The problem at this site on an N-acetyltransferase from Ornithinimicrobium was one of mixed chemistry. Its strands and loops set acidic and basic side chains among hydrophobic ones, so an antibody Fv had to cover nonpolar surface without stranding charges. All structures and binding verdicts here came from computation, not experiment.

Target: MSEPQIVHHPDHKRWEAMVGEGQDARSVGFLSYEMRGDVMDMQHTVVDPAMRGHGLGGRLVEAGLQHARAEGLRVRPTCPFIPPYMAQHPEHLDLLEGAPKVGESDG

Starting Fv: VH: QVQLVESGGGVVQPGRSLRLSCAASGFTFSSYYMHWVRQAPGKGLEWVAVISDDGLDKYYTDSVKGRFTISRDNSKNTLYLQMNTLRAEDTAVYYCARGNRKYVDYGLSGMDVWGKGTTVTVSS VL: DIQMTQSPSSLSASVGDRVTITCRASQSIIFLLNWYQQKPGKAPKLLIYAADKLQSGVPSRFSGSGSGTDFTLTISSLQPEDFATYYCQQVFDYPSTFGGGTKVEIK

Binder residues carry HC (heavy chain) or LC (light chain), numbered sequentially along each chain; unprefixed residues are the target's.

Step 1 combined HC L56→K, LC F31→L and LC F92→P. The leucine had packed on R36, LC F31 on V46, D48 and P49, and LC F92 on S27 and F30, with a backbone hydrogen bond to R14. All told, the variant was predicted to bind far more weakly. No reliable pose emerged; proline may have distorted CDR-L3, or lysine repelled R36.

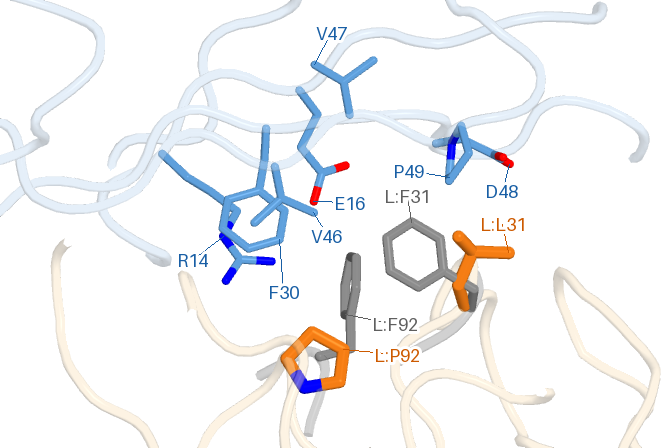
LC F92→P and LC F31→L overlaid on the earlier pose near R14, F30 and D48, with old side chains gray, new ones orange and target residues blue. These views use one predicted model apiece and draw its polar contacts as dashes; a bond that most other predictions lack is treated as absent in the text.

Step 2 made HC Y106→R, LC S28→K and LC F92→R. The tyrosine had rested on F30, H44 and V46, the serine on R26, and the phenylalanine on S27 and F30. The computed outcome was strongly negative for binding. The complex was unresolved, perhaps because charges replaced two rings covering F30.

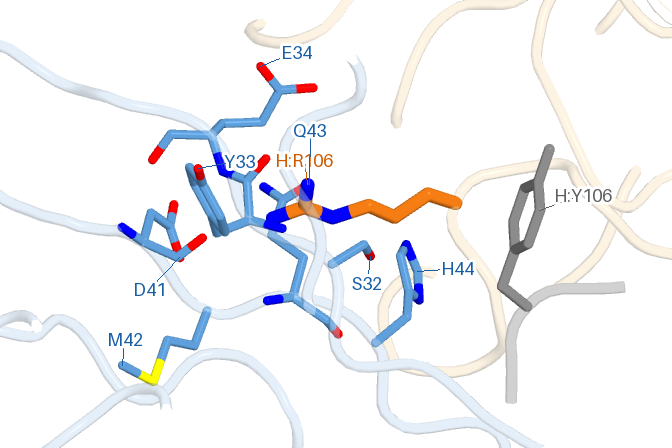
HC Y106→R overlaid on the earlier pose near E34, Q43 and H44.

Step 3 tried HC D57→S, HC Y59→F and HC K102→R. The aspartate had salt-bridged R36 while lying close to the like-charged E34, the tyrosine had hydrogen-bonded K13 and E34, and the lysine had touched T78. The modelled hold was much looser than the running best's. Placement was uncertain, plausibly because CDR-H2 lost both a carboxylate and a hydroxyl.

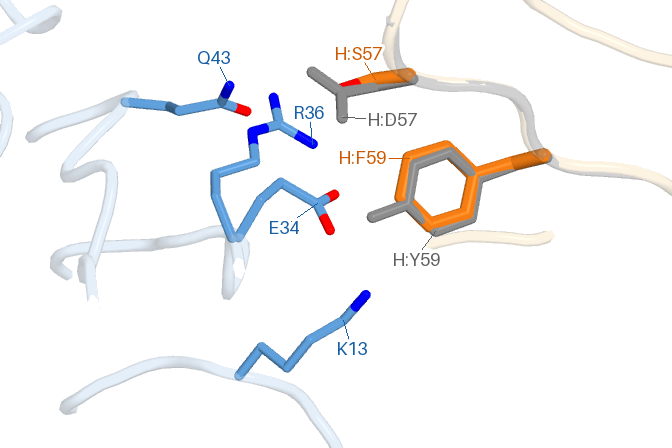
HC D57→S and HC Y59→F overlaid on the earlier pose near K13, E34 and R36.

Step 4 paired HC Y103→F, where the ring had grazed P80, with HC Y106→T, over F30, H44 and V46. This made for a worse predicted binder. Phenylalanine only brushed T78, threonine found no steady partner, and the LC D93 salt bridge to R14 disappeared. Threonine was probably too short to reach the target.

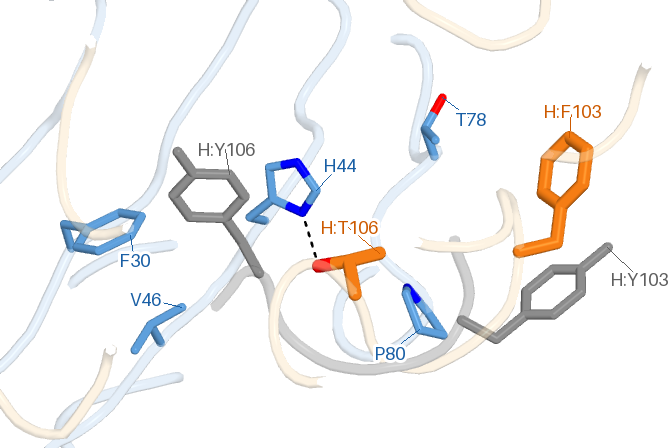
HC Y106→T and HC Y103→F near F30, V46, T78 and P80.

Step 5 brought HC D57→N at the R36 salt bridge, HC Y103→D beside P80, and HC D105→Y, which had no steady partner. Overall, binding was expected to be far weaker. No dependable pose was found. Asparagine kept the size of HC D57 but not its charge, one possible cause.

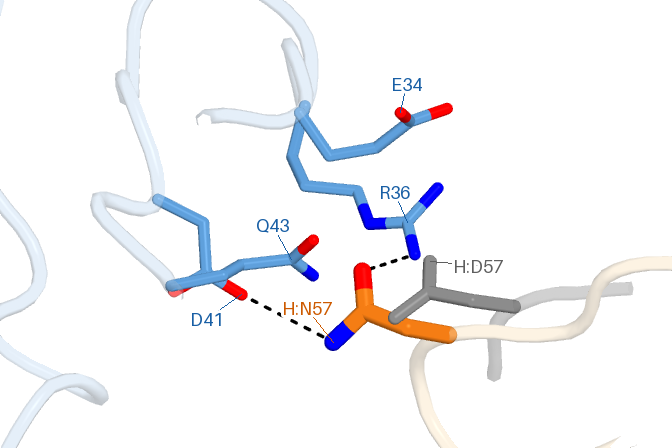
HC D57→N near E34 and R36.

Step 6 combined HC D57→Y, again at R36, the unengaged HC D105→K, and LC D93→F, whose aspartate had bonded to H12 and R14. Against the running best, the calculation was sharply negative for binding. The binder could not be placed with confidence, perhaps because both salt bridges were removed together.

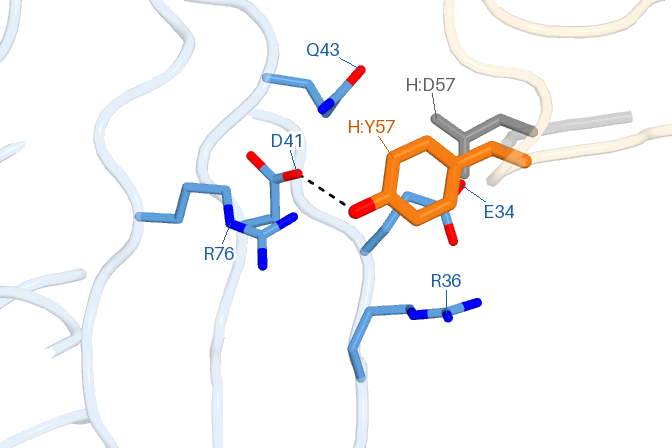
HC D57→Y near E34, R36 and D41.

Step 7 made HC D105→E and HC G107→P, neither previously in steady contact, and LC S28→G, which had touched R26. The binder was predicted to hold on more tightly, and all three were carried forward. Glutamate just reached T45, P80 and F81, while proline and glycine made no lasting contact. Extra reach or a stiffer CDR-H3 may have helped, though such light contacts explained little.

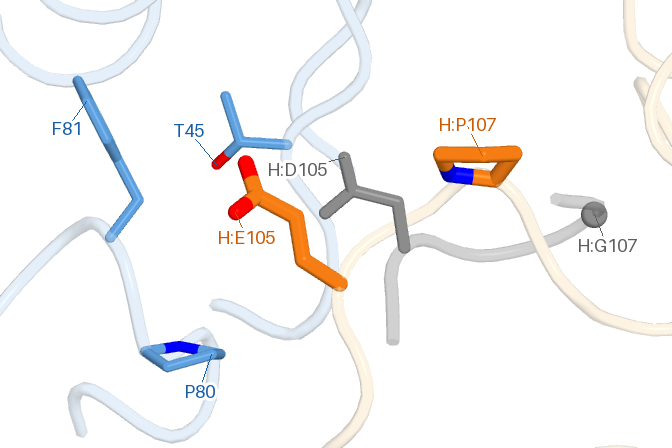
HC D105→E and HC G107→P near T45, P80 and F81.

Step 8 tried HC E105→W at that light contact, LC I30→Y over V28, G29 and D48, and LC L32→M over F30. The result was a much worse binder in the model. It had no trustworthy pose; large rings may have crowded the surface.

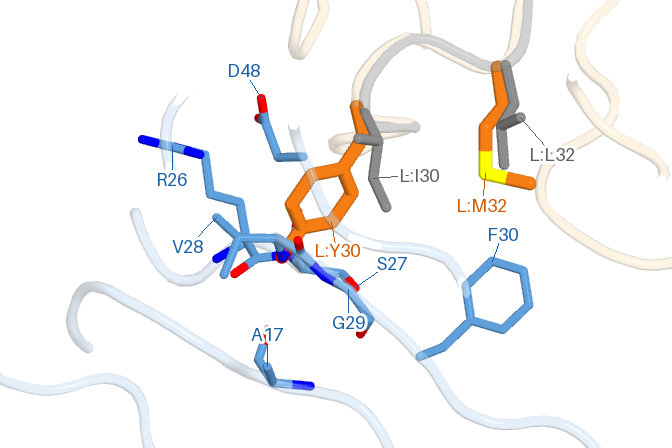
LC I30→Y and LC L32→M overlaid on the earlier pose near V28, G29 and F30.

Step 9 combined HC Y33→V, LC F31→Q and LC D93→Q. These had respectively skimmed Q43 and H44, packed on V46, D48 and P49, and bonded to H12 and R14. On balance, predicted binding was about the same, and the running best stayed. Valine lost contact, LC Q31 kept P49, and LC Q93 brushed its old partners. Neither the rings nor that salt bridge seemed indispensable.

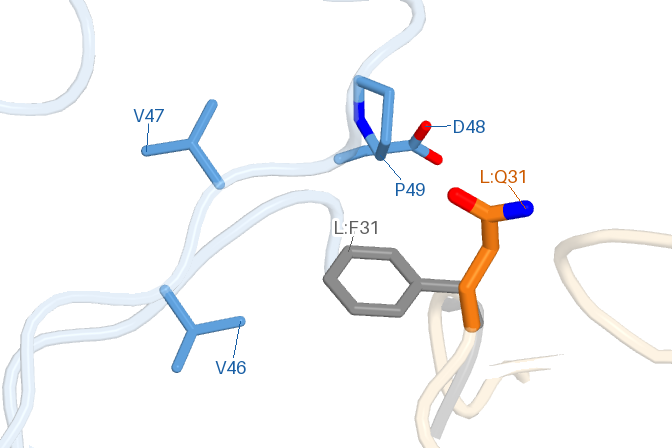
LC F31→Q near V46, D48 and P49.

Step 10 paired LC F31→R, over V46, D48 and P49, with LC F92→Y, over S27 and F30. The computed outcome was positive for binding, and both joined the running best. Arginine salt-bridged D48 and still packed on P49. Tyrosine kept the packing and the backbone bond to R14, adding hydrogen bonds to E16 and S27. Both apparently satisfied polar groups that phenylalanine could not, though their shares were not separated.

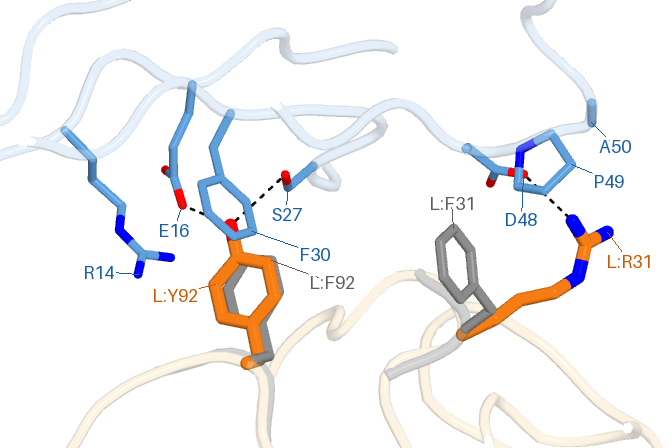
LC F92→Y and LC F31→R near E16, S27, D48 and P49.

Step 11 made HC L56→Y at R36, LC I30→V at V28, G29 and D48, and LC D93→W at H12 and R14. The expected grip was far looser than the running best's. No clear pose formed. Valine may have underfilled its patch, or tryptophan suited its polar neighbours poorly.

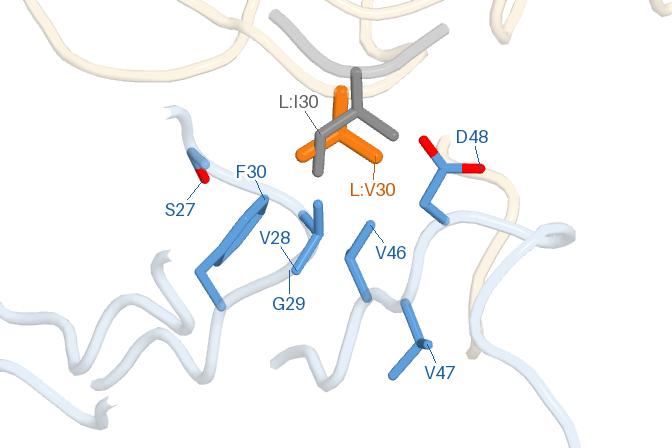
LC I30→V near V28, G29 and D48.

Step 12 tried HC Y33→E, which had grazed H44, the unengaged HC V104→A, and LC I30→E over V28, G29 and D48. These made for a far poorer predicted binder. Its position was undetermined; a carboxylate at LC position 30 would plausibly have repelled D48.

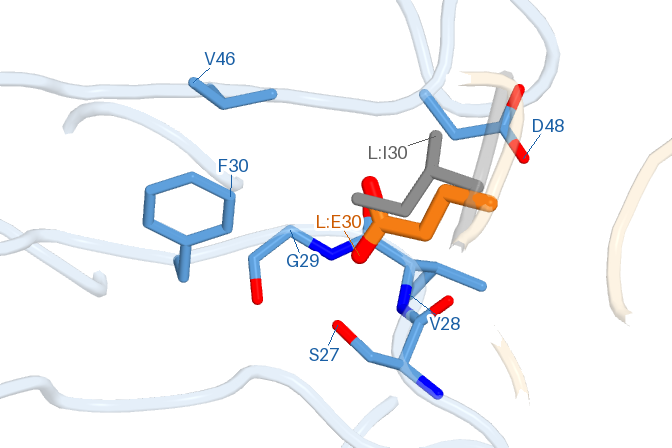
LC I30→E overlaid on the earlier pose near V28, G29 and D48.

Step 13 paired HC Y106→R, where tyrosine now packed only on V46, with LC I30→R on the same V28, G29 and D48 patch. The variant was modelled as binding much more weakly. No pose was convincing, suggesting that a charge complementary to D48 might not replace snug packing.

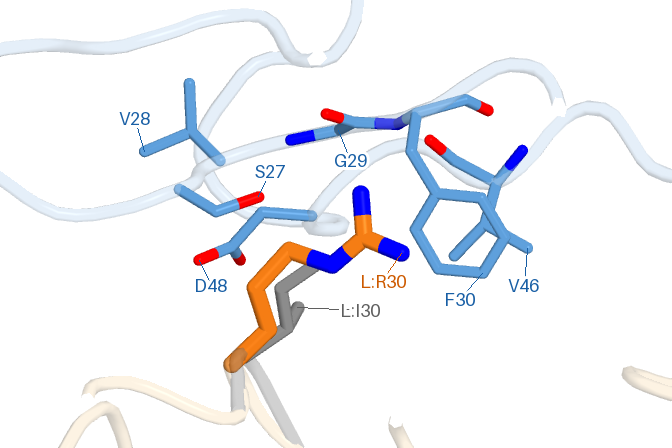
LC I30→R overlaid on the earlier pose near V28, G29 and D48.

Step 14 combined LC I30→K on that patch with LC L32→Y over F30. The prediction was heavily negative for binding. The complex was again unresolved. Burying a charge beside V28 or crowding F30 could each have been responsible.

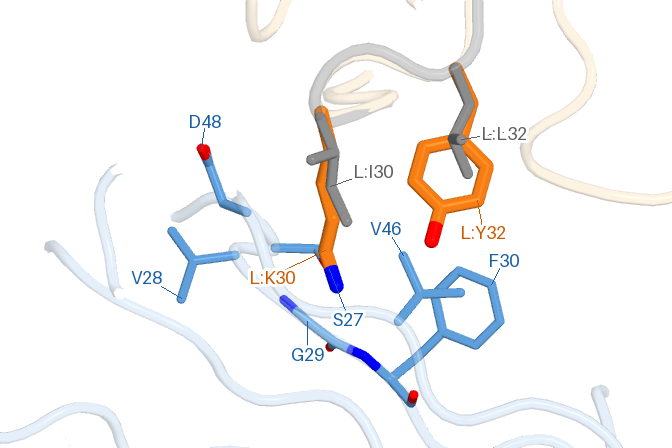
LC I30→K and LC L32→Y overlaid on the earlier pose near V28, F30 and D48.

Step 15 made HC D57→N, where aspartate now bonded to Q43 as well as R36, HC Y103→M beside P80, and HC E105→L, which had skimmed H44, T45, V46 and P80. The computed hold was far looser. No credible pose remained, as with every variant lacking HC D57, hinting that its charge mattered.

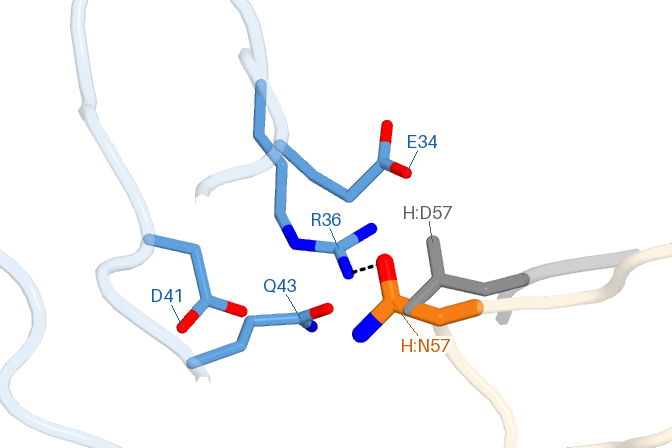
HC D57→N near E34, R36 and Q43.

Step 16 combined the unengaged HC S31→D, HC E105→Q at those same glancing contacts, and HC Y106→E over V46. This made for a better predicted binder, and all three were kept. Glutamine hydrogen-bonded the T45 backbone through both main chain and side chain, packing on T45, C79 and F81. Glutamate retained V46 and bonded to the V47 backbone, while HC D31 stayed unengaged. HC V104 gained a backbone bond to H44 and HC Y59 a bond to K13, but HC D57 lost Q43. Pairing CDR-H3 with the strand's backbone likely drove the gain.

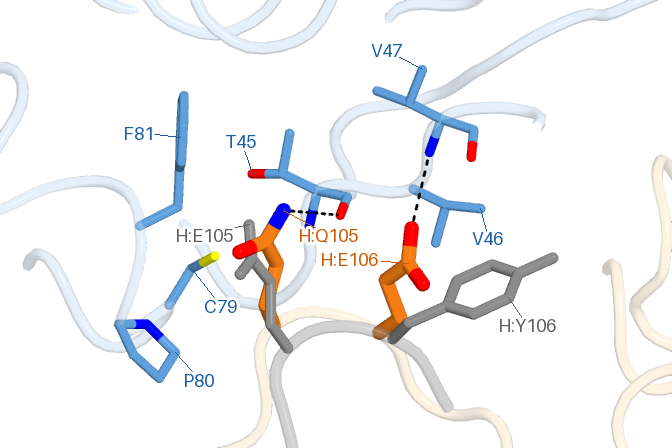
HC E105→Q and HC Y106→E near T45, V47, C79 and F81.

That design was the best overall, with a confidently modelled interface and far stronger predicted binding than the start.

Final Fv: VH: QVQLVESGGGVVQPGRSLRLSCAASGFTFSDYYMHWVRQAPGKGLEWVAVISDDGLDKYYTDSVKGRFTISRDNSKNTLYLQMNTLRAEDTAVYYCARGNRKYVQEPLSGMDVWGKGTTVTVSS VL: DIQMTQSPSSLSASVGDRVTITCRASQGIIRLLNWYQQKPGKAPKLLIYAADKLQSGVPSRFSGSGSGTDFTLTISSLQPEDFATYYCQQVYDYPSTFGGGTKVEIK

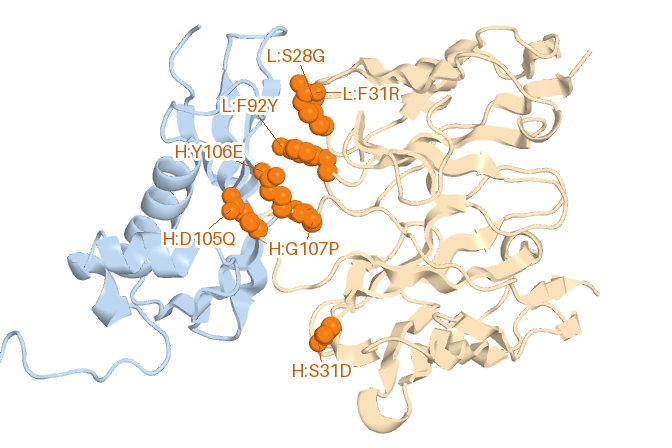
The final complex, with the target pale blue, the binder pale orange and side chains differing from the start as orange spheres.

The predictions favored a CDR-H3 that hydrogen-bonded along H44 to V47, with HC Q105 and HC E106 supplying long polar side chains and HC P107 packing on H44. They favored an acid at HC D57 for R36, a hydroxyl at HC Y59 for K13 and E34, and aliphatic LC I30 and LC L32 over V28 to F30. LC Y92 offered both a ring for F30 and a hydroxyl for E16 and S27. LC positions 31 and 93 tolerated polar alternatives, and LC R31 finally retained its P49 packing without the D48 salt bridge.

They disfavored replacing LC I30, HC D57 or HC L56, arginine or threonine at HC position 106, proline or arginine at LC position 92, and aromatics at LC position 93. Every step changed several residues, so these preferences remained inferences.